Target, Arabidopsis thaliana protein BPS1: ASSISKLVPKEKSDILTVSWMKQAMESLCETHNGIKTLITDLELPVSDWEDKWVDVYLDISVKLLDLCNAFSSELTRLNQGHLLLQFALHNLEANSPQNLSKAQSSLDSWKQHIVSKNPRIENCRAILSSLVQTLNLPKVKNSAKGKVLMRALYGVKVKTLYISGVFAAAFSGSSQNLMYLTVSNELPWAQSFMEVQNTMNAEIKNIFLSDGLTVLKELEAVASGVKKLYPAIQQGSIDPISLQPLKDSVTELSNGIDLVSKEVDCFFKILLSGRDTLLENLRSMGASTLQATSPKKAAGKNYRGF

Starting nanobody (VHH): EVQLVESGGGLVQPGGSLRLSCAASGFTFSSYWMSWVRQAPGKGLEWVATIKQDGSEKDYVDSVKGRFTISRDNAKKSLYLQMNSLRAEDTAVYYCARVPDWSLWFDYRGQGTLVTVSS

Computed backbone of the complex, before any changes:
Amino acid sequence: ASSISKLVPKEKSDILTVSWMKQAMESLCETHNGIKTLITDLELPVSDWEDKWVDVYLDISVKLLDLCNAFSSELTRLNQGHLLLQFALHNLEANSPQNLSKAQSSLDSWKQHIVSKNPRIENCRAILSSLVQTLNLPKVKNSAKGKVLMRALYGVKVKTLYISGVFAAAFSGSSQNLMYLTVSNELPWAQSFMEVQNTMNAEIKNIFLSDGLTVLKELEAVASGVKKLYPAIQQGSIDPISLQPLKDSVTELSNGIDLVSKEVDCFFKILLSGRDTLLENLRSMGASTLQATSPKKAAGKNYRGF
Amino acid sequence: EVQLVESGGGLVQPGGSLRLSCAASGFTFSSYWMSWVRQAPGKGLEWVATIKQDGSEKDYVDSVKGRFTISRDNAKKSLYLQMNSLRAEDTAVYYCARVPDWSLWFDYRGQGTLVTVSS
């Protein structure tokens, strides 16, 4: 509950910022490190609650690795657009008619680039839908430890799904990926989560109703700065002092994308490491019943990373 | 098939020099602007230098002006970057990039060559 509450920024207008996305991904890294530590400390699997916890973890983790790859793909795409901004700013400083023409062309290309669809982000809806379809709290018989662990994993899945849905919505520019999860009322954190989800979704929908070029705040700040410069570019005269706000917003965007990319990579590594540890533990427990892995996981023993 | 193959990277001390080369194939090299872009560890791509089809126009990011020289040899289908007075902040993977027009939006790049500037 406390971890979920920290997702709500102090200023609600900061929800779809690159800074918030960095913080949200850090929170997922912390949460999933907890599961990885649990796998290690309990030397999973434990026989009295069978493979259900293992199966749930392995199914979630492979789909989350696919989401991380999609998010990294989009961050890379946005970073490639940074070259167009750098070239434009260089030419705006030179301020000759030929240089201003080059700058305008680069800025036009940048605007087309940031509104382009990324097929890997468009595919995130299918991945998230699959995760939602399996979002349930399995009953665990005859094990108090198994019940506690399945409830913990359920909470991790809910948090991860919600944050991943917000990322997918932000990157796609479409509220279709925004999650409206219903969670089991028997869990003590369920009410707090529903309140956080309702608060955040209301603010996110308000941001989607704005008429900006994009929904990411730092990216929209650059777009706004570009729009303000177009009349001066067309008139052939740029005051060098008037460039500084755009230069600052371009730097802020670039640094933010780098930081989010680092956290997505960190999350990917945590998921992969936890998955590898569990699979190694299953192999070392003996060979006579290979059913310790789910049929899905036994059939699909490959990584989707890289 | 368009191919761009960078070479010449390595470990060098601050103040040292390196010359990067890029061998191009699979397209009419002399019809395209060419660029060098770089990526420092954990950072995004940064434009470094651009050269016109006939070599008559060159441009550089401010941080490398006076230290780096871009050149091309259209007969050998090769692009070069002479890097002098190297600094720690020049450490990056350097990519050769084909630019269909002068807008820096490249449509192909090579695998990159690593330059490490460290004492």

The site is a helical surface centered on target Leu83, Leu84 and Phe87, bordered by polar residues. The binder's framework covers one part: Val37 and Leu45 meet target Leu83, while Trp47 and Asp59 meet target His90. From the binder's CDR3 loop, Trp102, Leu104, Trp105 and Phe106 spread over the hydrophobic center and its edges.

Residues are numbered sequentially along each chain, not by an antibody scheme. The structures here are computed rather than measured, so every effect on binding is a prediction.

## Round 1

Val99Tyr + Leu104Gly is predicted to destabilize the complex relative to the starting design, which remains the running best. Originally, binder Leu104 rests against target Phe87, and Val99 has no lasting target contact. The variant cannot be placed reliably, so its contacts offer no explanation.

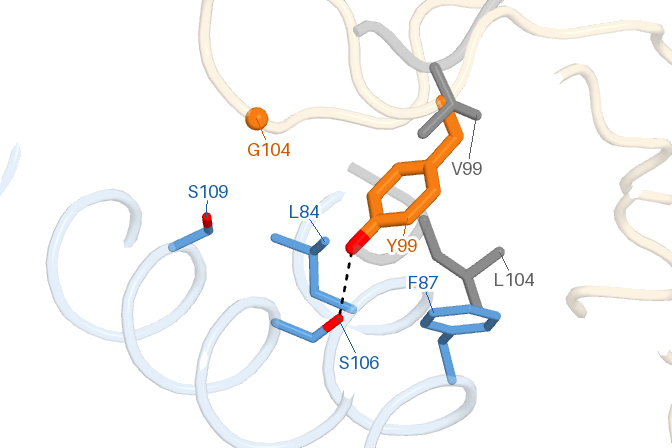
Val99Tyr + Leu104Gly, with the old binder overlaid on the new pose, old side chains in gray, new ones in orange, and target Leu84, Phe87, Ser106 and Ser109 in blue. Throughout, dashed lines are the polar contacts of just the one model drawn; the text goes by what most predictions agree on, which may be fewer bonds.

## Round 2

Ser103Thr leaves predicted stability essentially unchanged and is not kept. Serine at this CDR3 position only grazes the target, whereas threonine meets target Ser105 and forms a backbone hydrogen bond with Ser106. Nearby, binder Leu104 trades target Phe87 for Leu84, and binder Trp105 exchanges packing against target Gln80 and His113 for a hydrogen bond to the Leu83 backbone. Gains and losses may cancel.

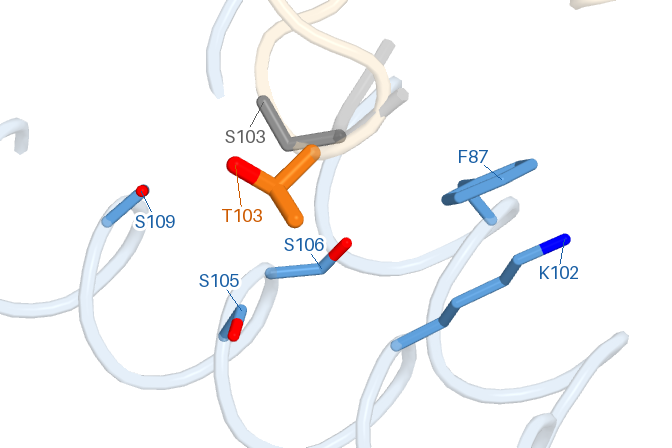
Ser103Thr beside target Phe87, Ser105 and Ser106.

## Round 3

Val99Ala + Leu104Gly is predicted to stabilize the complex greatly, and the variant becomes the running best. Gly104 only skims target Leu83 and Phe87, giving up the leucine's packing, but binder Phe106 gains a backbone hydrogen bond to target Gln80. A less bulky, more flexible loop may settle better against the helix.

Position 99 still makes no steady target contact, yet alanine in place of tyrosine is the only difference from round 1. This suggests limited room at the base of CDR3.

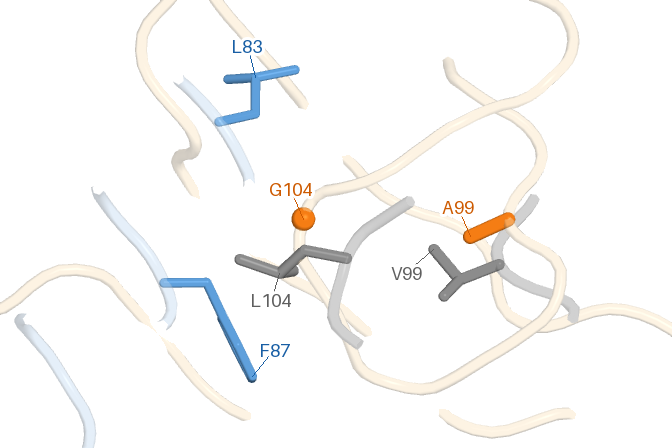
Val99Ala + Leu104Gly with target Leu83 and Phe87.

## Round 4

Strong destabilization is predicted for Asp59Ser + Trp102Asp + Gly104Phe, which is discarded. In the running best, CDR2 Asp59 hydrogen-bonds to target His90, and binder Trp102 lies against target Phe87, Lys102 and Ser105. No dependable pose emerges for the variant. A shortened hydrogen-bond partner, a lost aromatic ring and crowding at 104 could each contribute.

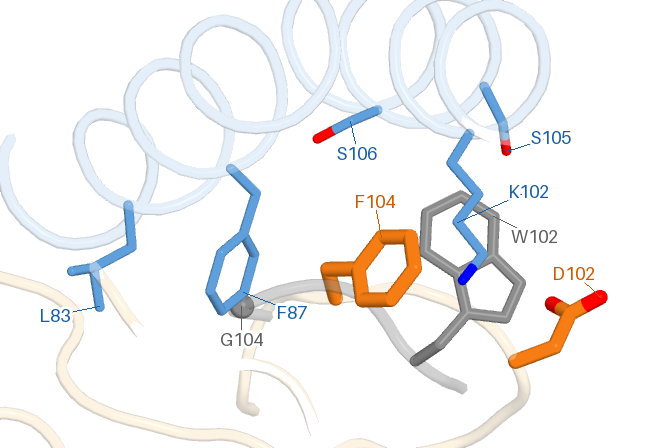
Trp102Asp + Gly104Phe near target Leu83, Phe87, Lys102 and Ser105.

## Round 5

Asp59Ile + Trp102Thr + Gly104Tyr + Trp105Tyr is predicted to destabilize the complex severely, so the running best stands. The mutations remove the polar partner of target His90 and both CDR3 tryptophans, including Trp105, which spans target Gln80, Leu84 and His113. They also put a ring at 104. The resulting placement is too uncertain to interpret, and no single mutation can be blamed.

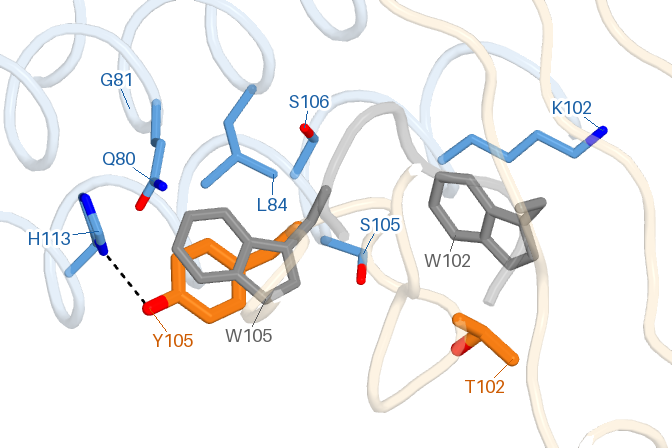
Trp102Thr + Trp105Tyr with target Gln80, Leu84, Lys102 and His113.

## Round 6

With Ala99Leu + Gly104Ala, the complex is predicted to be far less stable, and neither mutation is kept. Ala104 reaches target Phe87 and Leu99 finds no regular partner on the target, while the backbone hydrogen bond from binder Phe106 to target Gln80 disappears. Added bulk at either position may disturb the loop at a cost that the small hydrophobic contact cannot repay.

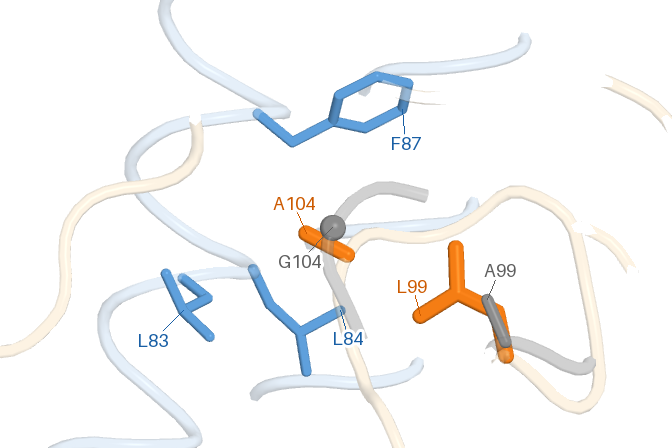
Ala99Leu + Gly104Ala beside target Leu83, Leu84 and Phe87.

## Round 7

Ser35His + Asp62Ala + Ala99Gly + Ser103Gln is predicted to stabilize the complex slightly, and all four mutations are carried forward. The longer Gln103 lies against target Leu84 and Ser106 and hydrogen-bonds to the latter, where serine only brushed them. Framework Ala62 removes a negative charge close to target Glu93. Positions 35, in CDR1, and 99 have no persistent target contact before or after. Better reach and less repulsion are both plausible causes, but this round cannot separate them.

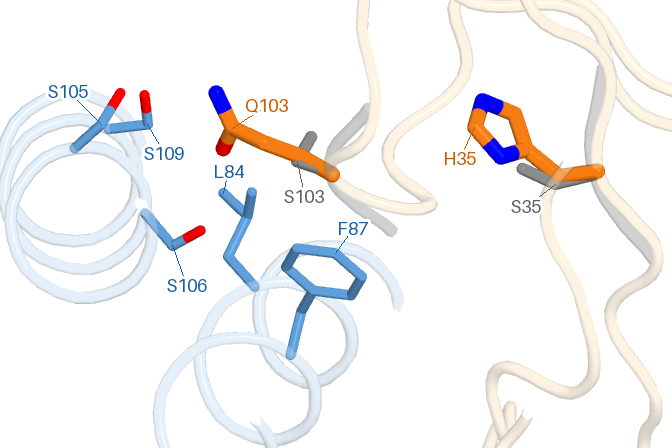
Ser35His + Ser103Gln, shown with target Leu84, Phe87 and Ser106.

## Round 8

Trp33Phe + Lys52Asn + Gln103Ser is predicted neither to stabilize nor to destabilize the complex appreciably, and is not adopted. Positions 33 in CDR1 and 52 in CDR2 do not engage the target in either form. Ser103 loses the glutamine's packing and hydrogen bond, while binder Leu45 picks up target Asn79. Either the glutamine contributes little or the other changes compensate.

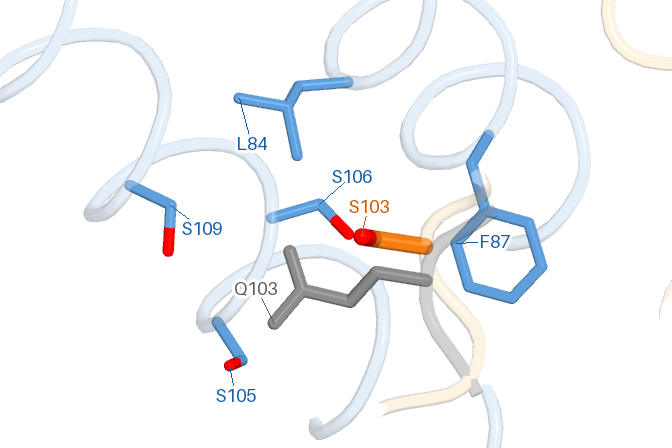
Gln103Ser near target Leu84, Phe87 and Ser106.

## Round 9

Lys52Asn + Gly99Ala + Gln103Ser is predicted to destabilize the complex, leaving the running best in place. Ser103 makes a backbone hydrogen bond to target Ser106 but lacks the glutamine's packing there and against Leu84. Residues 52 and 99 still have no steady target partner, so any effect from them is probably indirect.

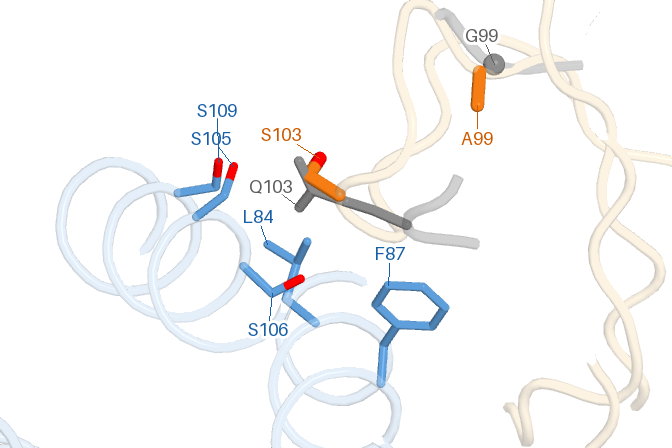
Gly99Ala + Gln103Ser with target Leu84, Ser105 and Ser106.

## Round 10

Gly104Ala is predicted to destabilize the complex sharply and is rejected. Glycine lightly touches target Leu83, whereas alanine holds no contact and the binder shifts. Binder Trp102 leaves target Phe87 and Lys102, which are taken up by binder Trp105 and Trp33, respectively. Binder Gln103 loses target Leu84, and binder Lys43 approaches the like-charged target Lys262.

Here the effect belongs to one added methyl group. Position 104 probably needs either glycine's small size or a backbone conformation that other residues adopt poorly.

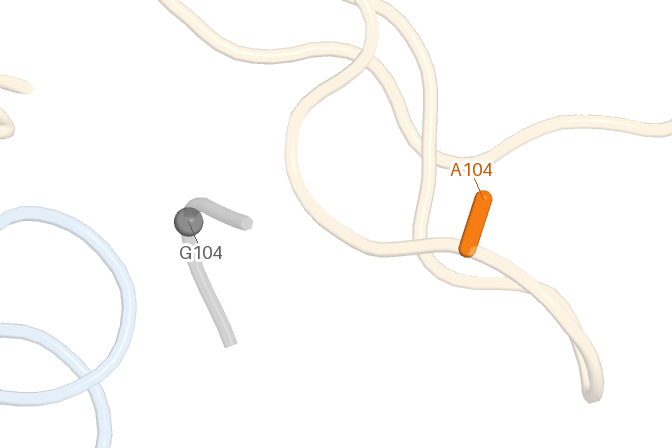
Gly104Ala, with the old binder superimposed on the new pose.

## Round 11

For Gly99Ala + Gln103Ser, the prediction is a slight destabilization, and the pair is dropped. Ser103 sits against target Ser106 with a backbone hydrogen bond, but the glutamine's packing against target Leu84 is missing. Round 9 differs only by also carrying Lys52Asn and fares somewhat worse, hinting that this mutation has a cost in that background which the contacts do not explain.

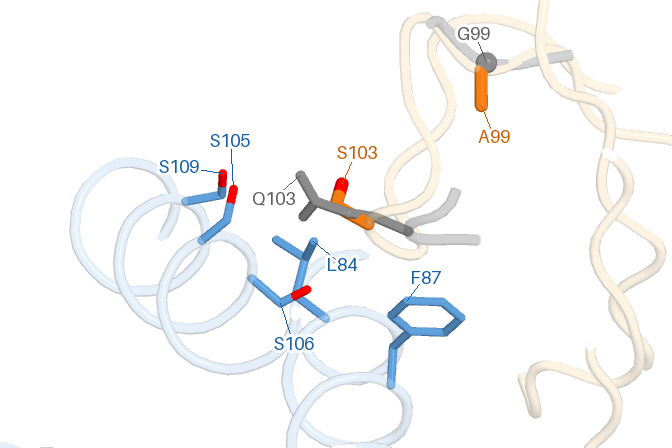
Gly99Ala + Gln103Ser alongside target Leu84, Phe87 and Ser106.

## Round 12

Ala62Asn is predicted to stabilize the complex a little and joins the running best. Alanine makes no regular contact, while asparagine just reaches target His90 and Glu93. A neutral amide may suit this polar edge without the repulsion of the original aspartate, although the contacts are marginal.

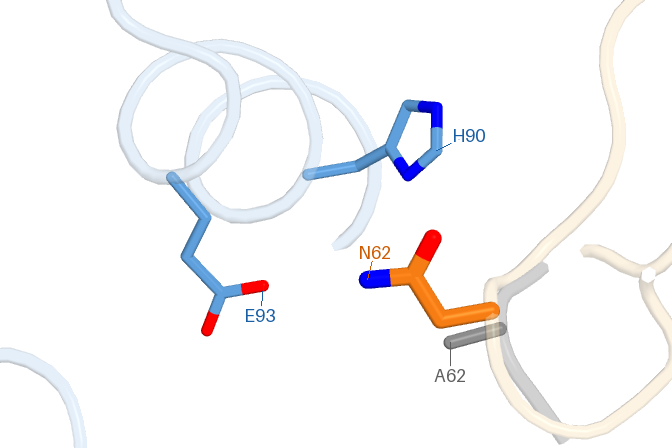
Ala62Asn beside target His90 and Glu93.

## Round 13

Asn62Ala + Gln103Ser + Phe106Tyr makes no clear difference to predicted stability, so the running best is retained. Tyr106 preserves the phenylalanine's packing against target Gln80 and Leu83 and its backbone hydrogen bond to Gln80. Contacts fade at binder positions 62 and 103, while binder Leu45 gains one with target Gln80. The extra hydroxyl at 106 appears to be tolerated.

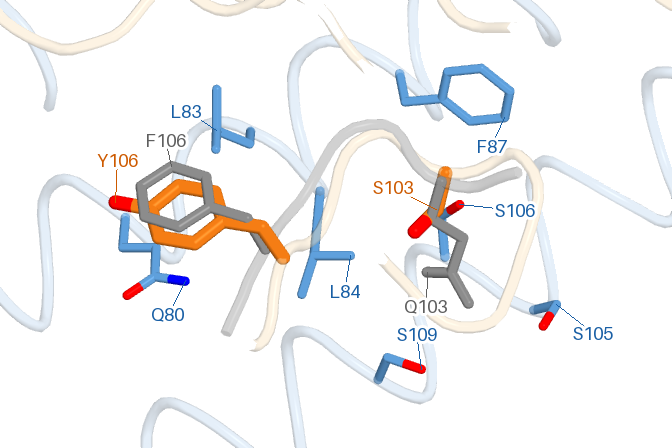
Gln103Ser + Phe106Tyr with target Gln80, Leu83, Leu84 and Ser106.

## Round 14

Lys52Asn + Asn62Asp + Gln103Ala is predicted to destabilize the complex greatly and is set aside. Asp62 returns a negative charge to the neighborhood of target Glu93. Ala103 only grazes the surface, losing the hydrogen bond to target Ser106 and the packing against Leu84. Repulsion and lost contact may add up, and an indirect effect of Asn52, which has no steady target partner, cannot be excluded.

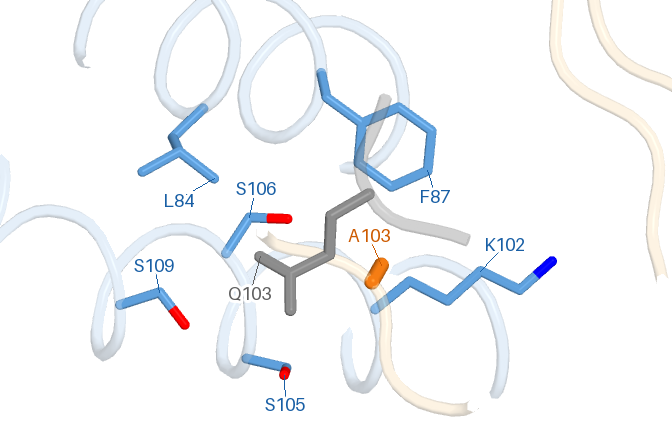
Gln103Ala near target Leu84, Phe87 and Ser106.

## Final design

The overall best is the round 12 design: EVQLVESGGGLVQPGGSLRLSCAASGFTFSSYWMHWVRQAPGKGLEWVATIKQDGSEKDYVNSVKGRFTISRDNAKKSLYLQMNSLRAEDTAVYYCARGPDWQGWFDYRGQGTLVTVSS

It carries Ser35His + Asp62Asn + Val99Gly + Ser103Gln + Leu104Gly. Its complex is predicted to be far more stable than the starting one, with moderate confidence in the modeled interface.

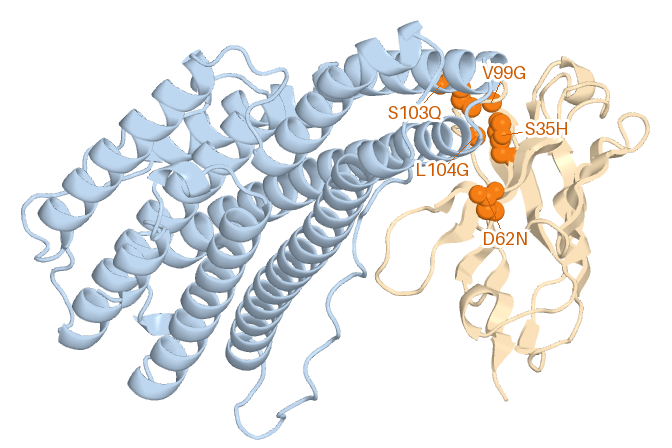
The final complex, with the target in pale blue, the binder in pale orange and side chains that differ from the start as orange spheres.

## What the predictions favor

The predictions favor hydrophobic and aromatic cover over target Leu83, Leu84 and Phe87. Binder Val37, Leu45 and Trp47 supply it from the framework, and Trp102, Trp105 and Phe106 from CDR3, with tyrosine apparently acceptable at 106. Around this core, binder Asp59 hydrogen-bonds to target His90, and backbone hydrogen bonds link the binder to target Asn79, Gln80, Gln86 and Asp258. None of these binder residues is mutated alone, so their importance is inferred mainly from contacts.

The clearest preference is for glycine at binder position 104, accompanied by glycine or alanine at 99. Weaker evidence supports glutamine at 103, which reaches both target Leu84 and Ser106, and a neutral polar residue such as asparagine at 62. The models argue against bulk at 99, a negative charge facing target Glu93, and even a small side chain at 104, where extra contact with target Phe87 seems to matter less than the fit of the whole loop.